The target is a DinB family protein from Bacteroidota.

Target sequence: MNKINKPAPAEYAHFYSGYISEVGDENILAFLKKQSKEFVEYIKQIPDEKLLYKYEAGKWSVAEVLGHIIDTERVMAYRALRFARGDKAILSGYDQDEYVAAGRFDERSLSSLVAEFEGLRVSNLEFAQTLNEEESVRTGEANGAVFSVRALLYVMAGHLQHHWDILQQRYLD

Starting minibinder: SNYLNLTEEELQALKDFLSYYFGFTDDQYNEFIRILREEGLEAAKQYFYAFLKEKYGVGEGEIQALWHELADKFF

Here is the predicted structure of the unmutated complex.
């Protein structure tokens, strides 16, 4: 079992601590693998008529939430790669609202969104399995926020869990 | 959600959340709530953005993520 320990508080901005805590004391790679499997099982059950549903005017549709999860996974994985390689460049941020608007996720099938998410998570798990301890604790800065590589793995998990909870509570109860 | 009809319990939870995660003072919370009630959700969002940018130096993309988390929980 690859051992990536929970990031220390100095490895991330305090306002991300909610995402970090979602993993608790579980092995992060095991958590991500199980989470992916269970989340895919959950979203495959979404009725087609619910994919475009918004619980309130001005909110994202279910498809747009899924697309945002996918975009965030890709961005956090990119940051993790750069920092693990020892890249000292300060990374820019991105405008997630503009990405969702440009992403045309309402035109995607559920199966297409599922396939993209699964492919990303498989790729990210293979990457994370290669990390040694030194690489996992390397830090960098993106858009003014500090992250270690392992903190970014925890943020992937927590961010997905947050949106999964919202899907259950506000969209699909 | 219906941000104009938050209960006292929900308002206290929002205040606690803003204080714990983002370091809002009571005055900053009161101003945020005043803006929310008097100018609307978009104006409150912009106050939140300006606050985080000044306090933490984070860029707009990170702030958007934090705003969505806050809004999903309370609004």
């Amino acid at each position: 079992m690859n051992k990536i320990n929970k990031p220390a508080p100095a490895e991330y901005a305090h306002f991300y601590s909610g995402y970090i805590s979602e993993v608790g004391d579980e092995n992060i790679l095991a958590f991500l693998k199980k989470q992916s499997k269970e989340f895919v099982e959950y979203i495959k059950q979404i009725p087609d008529e619910k994919l475009l549903y918004k619980y309130e005017a001005g909110k994202w549709s279910v498809a747009e939430v899924l697309g945002h999860i996918i975009d965030t996974e890709r961005v956090m994985a990119y940051r993790a790669l750069r920092f693990a390689r020892g890249d000292k460049a300060i990374l820019s941020g991105y405008d997630q609202d503009e990405y969702v608007a440009a992403g045309r996720f309402d035109e995607r099938s559920l199966s297409s969104l599922v396939a993209e998410f699964e492919g990303l998570r498989v790729s990210n798990l293979e990457f994370a399995q290669t990390l040694n301890e030194e690489e996992s604790v390397r830090t960098g800065e993106a858009n003014g926020a500090v992250f270690s590589v392992r903190a970014l793995l925890y943020v992937m998990a927590g961010h997905l869990q947050h949106h999964w909870d919202i899907l259950q509570q506000r969209y699909l109860d | 959600s219906n941000y104009l009809n938050l209960t006292e319990e929900e308002l206290q939870a929002l205040k606690d959340f803003l204080s714990y995660y983002f370091g809002f003072t009571d005055d900053q919370y009161n101003e945020f709530i005043r803006i929310l009630r008097e100018e609307g959700l978009e104006a409150a969002k912009q106050y939140f953005y300006a606050f985080l940018k000044e306090k933490y130096g984070v860029g707009e993309g990170e702030i958007q993520a934090l705003w969505h988390e806050l809004a999903d929980k309370f609004f």

Every structure and every effect on binding described here is a computational prediction, not a measurement.

## Step 1: G57T

Next to the starting design, the G57T variant is predicted to bind the target far worse. G57 sits in a binder loop and only grazes target G144, yet with threonine there the binder cannot be placed reliably. The loop may need a backbone shape that glycine adopts easily and a branched residue resists. The start remains the incumbent.

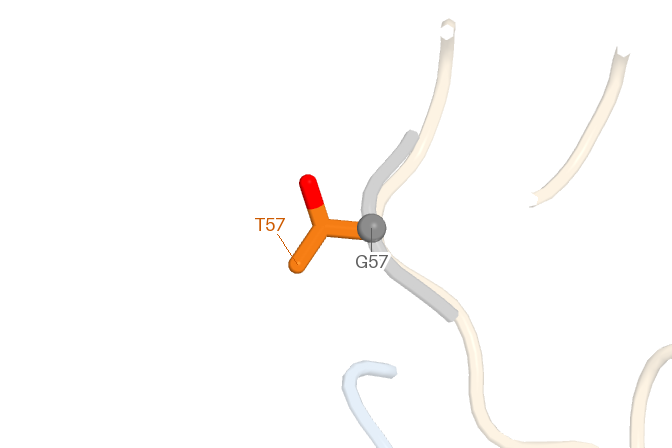
G57T overlaid on the earlier pose, with the old residue gray and the new one orange; target residues, blue in close-ups, are too distant to appear. Here and below, any dashes link polar atoms that lie close in one sampled model; the text goes by what most predictions agree on, which may be fewer bonds.

## Step 2: A65F

With A65F introduced, predicted affinity rises sharply. In the binder's fourth helix, alanine hardly reaches target Q96, whereas phenylalanine nestles against target T72, M76, Y94, Q96 and H159. The ring probably fills a hollow that a methyl group leaves empty, burying nonpolar surface. A65F is carried forward.

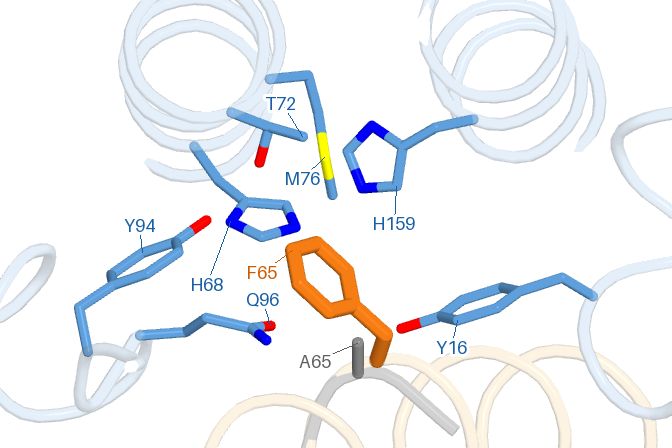
A65F among target Y16, T72, M76, Y94, Q96 and H159.

## Step 3: G61Y and E69D

G61Y and E69D together give a much tighter modelled binder than the incumbent. Both lie in the fourth helix. Position 61 trades a backbone hydrogen bond to target Q96 for a tyrosine lying along target G93, Y94 and D95. Where E69 only rested against target H162, the shorter aspartate also hydrogen-bonds to target Y19, H162 and H163, suggesting a better-placed carboxylate. Either swap could drive the gain, and both are kept.

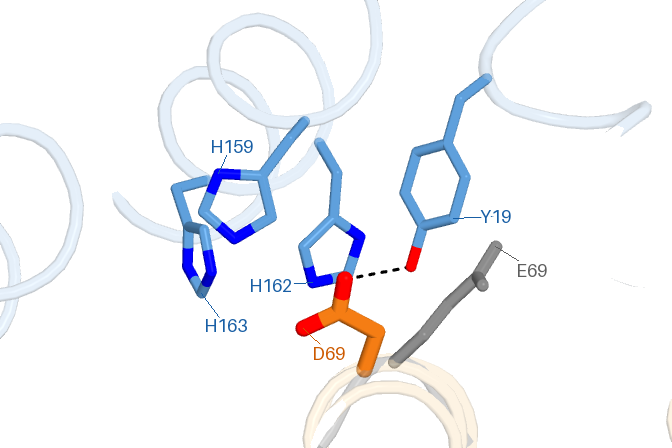
E69D with target Y19, H159, H162 and H163.

## Step 4: Y20E and Y61G

The computed effect of Y20E with Y61G is a large drop in binding. In the binder's first helix, position 20 keeps its backbone hydrogen bond to target H14 but no longer leans on that residue. Glycine at 61 regains the bond to target Q96 and gives up the packing along target G93 to D95. Two rings vanish at once, so this step cannot divide the blame. The incumbent stands.

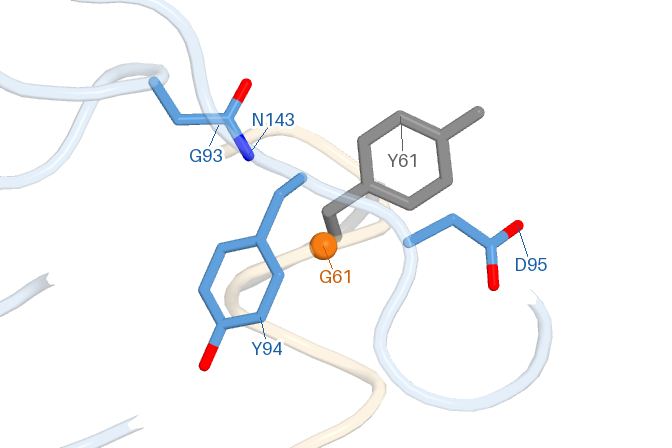
Y61G beside target G93, Y94, D95 and N143.

## Step 5: V58L

With V58L, expected affinity stays about where it was. Valine in this binder loop touches target F15, and leucine keeps that contact while reaching target A145. Either aliphatic side chain seems adequate, and an added contact need not mean an advantage. The incumbent keeps V58.

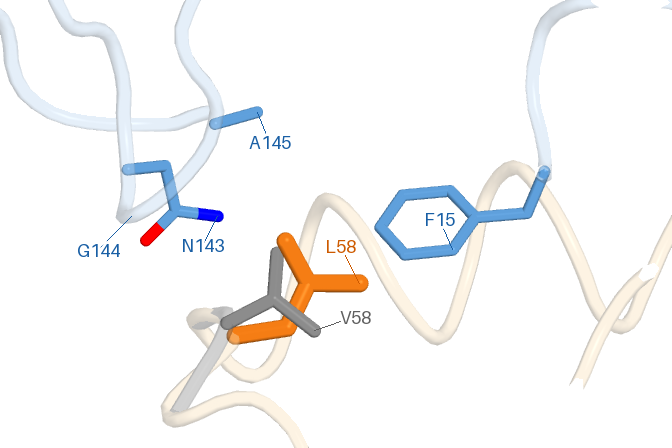
V58L near target F15, N143, G144 and A145.

## Step 6: Y20A

For Y20A, the predicted change in binding is negligible. Alanine loses the ring's contact with target H14 but preserves the backbone hydrogen bond. The ring thus looks dispensable, which points to Y61G as the likelier cause of the loss in step 4, although glutamate at 20 could carry its own penalty. Y20A is not adopted.

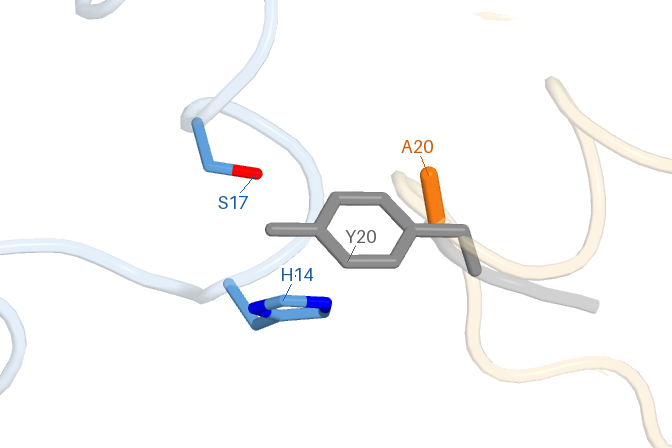
Y20A with target H14 and S17.

## Step 7: D69R

Compared with the incumbent, the D69R variant is modelled to bind far more weakly. The hydrogen bonds to target Y19, H162 and H163 disappear, arginine finds no lasting partner, and the binder docks differently. A long, positive side chain apparently cannot use a polar site that suits a short acid. D69 stays.

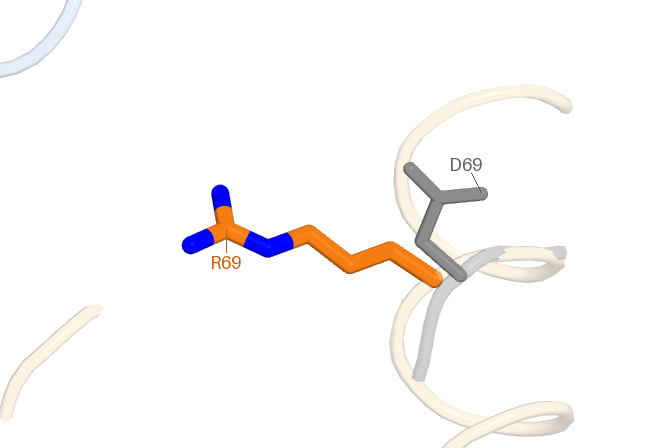
D69R, with the earlier binder overlaid on the new pose and no target residue near enough to draw.

## Step 8: N30D and Y61E

Once N30D and Y61E are introduced, computed affinity falls steeply. Position 30, in the binder's second helix, makes no consistent target contact before or after. Glutamate at 61 gains a salt bridge to target R79 and a hydrogen bond to the backbone of target Y94, but leaves target D95. These polar links may not repay the loss of the ring and the cost of burying a charge, though an indirect effect of N30D is possible. Neither swap is kept.

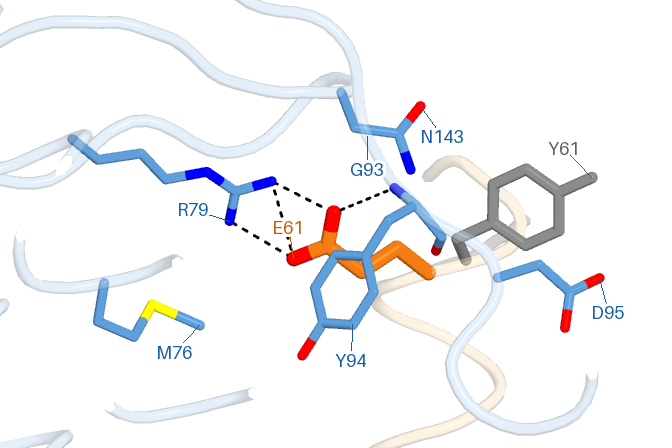
Y61E with target M76, R79, G93, Y94, D95 and N143.

## Step 9: Y61I

Y61I alone yields a binder predicted to be much looser than the incumbent. Isoleucine meets target G93, Y94 and D95 just as tyrosine does, so the contacts do not explain the drop. Perhaps a flat ring covers this target loop better than a branched chain, which would also fit the glycine and glutamate results. Y61 is retained.

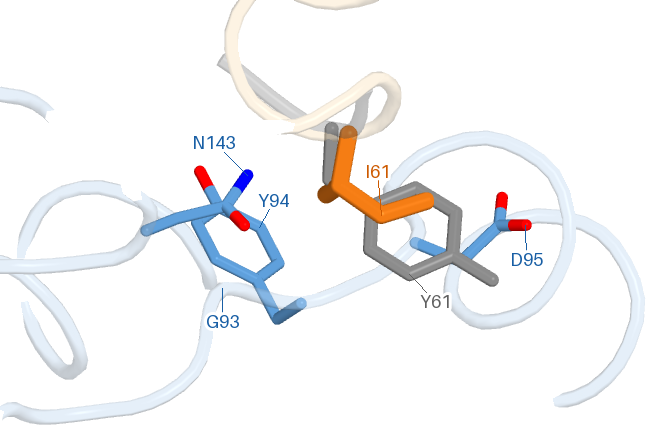
Y61I beside target G93, Y94, D95 and N143.

## Step 10: L52M and E62V

The modelled effect of L52M with E62V is improved binding. In the binder's third helix, methionine reaches target F15, where leucine had no regular contact. In the fourth, position 62 surrenders its hydrogen bond to target Y16 and salt bridge to target R79. Valine instead fits against target F15, N143 and A145, and its backbone hydrogen-bonds to N143. Nonpolar cover around F15 plausibly outweighs the lost polar bonds, but neither swap is tested alone. Both join the incumbent.

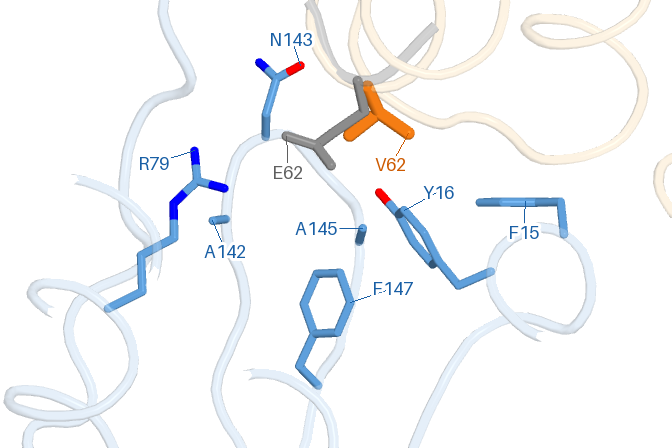
E62V among target F15, Y16, R79, N143 and A145.

## Step 11: S1N

With S1N, predicted affinity holds roughly steady. Serine at the binder's N-terminus only brushes target E56 and R170, and asparagine just skims E56. A mild polar exchange at the rim seems to matter little, and S1 stays.

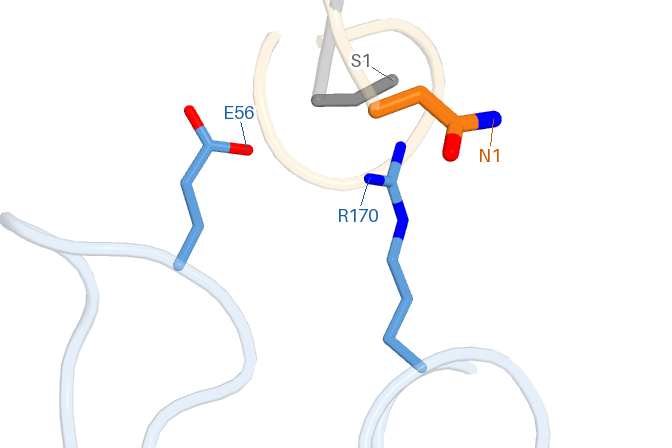
S1N near target E56 and R170.

## Step 12: V62L and L66R

For V62L with L66R, the computed change in binding is a large decrease. In the incumbent, both fourth-helix residues press on target F15, with V62 also against target N143 and A145, and L66 against target Y16. The variant has no trustworthy pose from which to read new contacts. Arginine may force a charge into this aromatic patch, leucine may crowd it, or both. The pair is dropped.

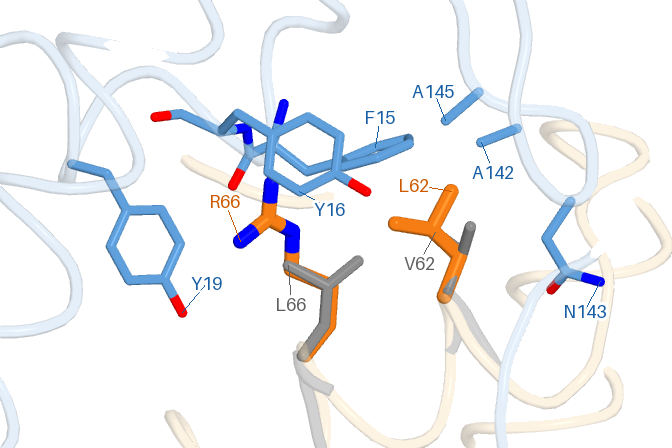
V62L and L66R overlaid on the earlier pose, with target F15, Y16, Y19, N143 and A145.

## Step 13: F74Y

Next to the incumbent, the F74Y variant is expected to bind about equally well. Near the binder's C-terminus, phenylalanine makes glancing contact with target R170, and tyrosine has no persistent partner. The added hydroxyl appears to offer nothing, so F74 remains.

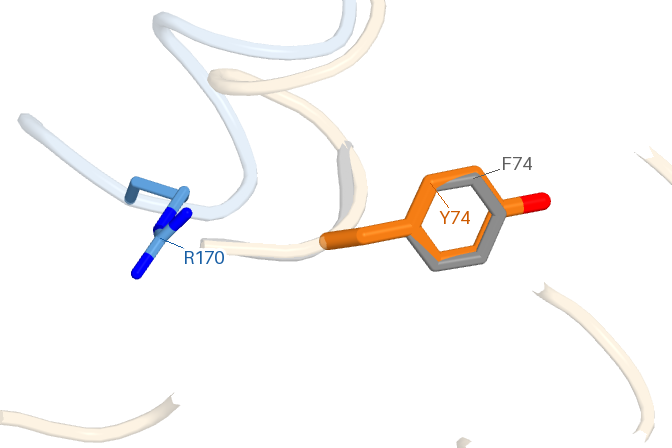
F74Y with target R170.

## Step 14: S1K and F74I

With S1K and F74I in place, predicted affinity plunges. The original residues scarcely touch the target, S1 at E56 and R170 and F74 at R170, yet the variant settles into no dependable pose. Such faint contacts do not account for the loss. The new charge could be unwelcome, or isoleucine could disturb the binder's own packing. The incumbent is unchanged.

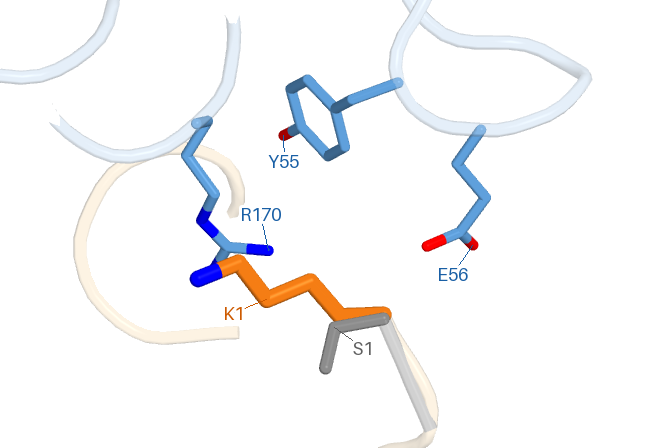
S1K overlaid on the earlier pose, with target Y55, E56 and R170.

## Step 15: H68F

H68F produces a far looser binder than the incumbent, by prediction. The binder's H68, in the fourth helix, lies against target W60, while the phenylalanine variant cannot be docked with confidence. Aromatic character alone seems insufficient, and histidine's smaller size or polarity may matter. The swap is discarded.

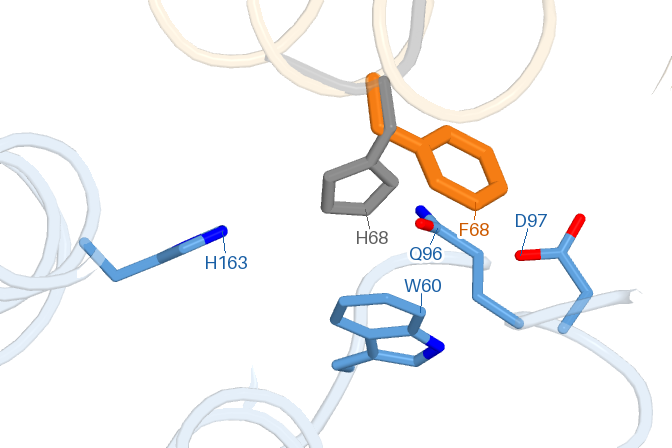
H68F with target W60, Q96, D97 and H163.

## The final design

The best design is the incumbent from step 10. It carries L52M, G61Y, E62V, A65F and E69D, has a confidently modelled interface, and is predicted to bind far better than the start.

Final sequence: SNYLNLTEEELQALKDFLSYYFGFTDDQYNEFIRILREEGLEAAKQYFYAFMKEKYGVGEYVIQFLWHDLADKFF

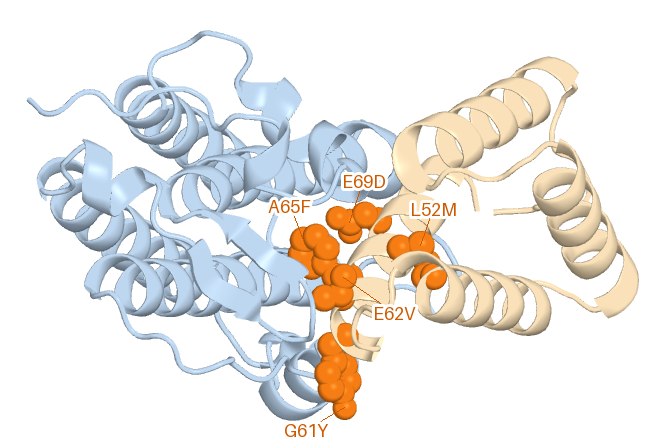
The whole final complex, with the target pale blue, the binder pale orange and side chains that differ from the start as orange spheres.

The predictions favor a binder whose fourth helix carries most of the interface. Position 65 suits a large nonpolar ring, which in the final design meets target Y16, Y19, M76 and H159. Position 61 does best with tyrosine along target G93 to D95, and position 69 with a short acid that hydrogen-bonds to target Y19, H162 and H163. Around target F15, the favored arrangement is a nonpolar cluster that includes binder M52, V62 and L66.

They also favor keeping the binder's G57 and H68, and avoiding a non-aromatic residue at 61 or arginine at 69. V62L with L66R, and S1K with F74I, are disfavored as pairs. Alanine at binder position 20 and conservative swaps at 1, 58 and 74 are tolerated, but bring no predicted gain.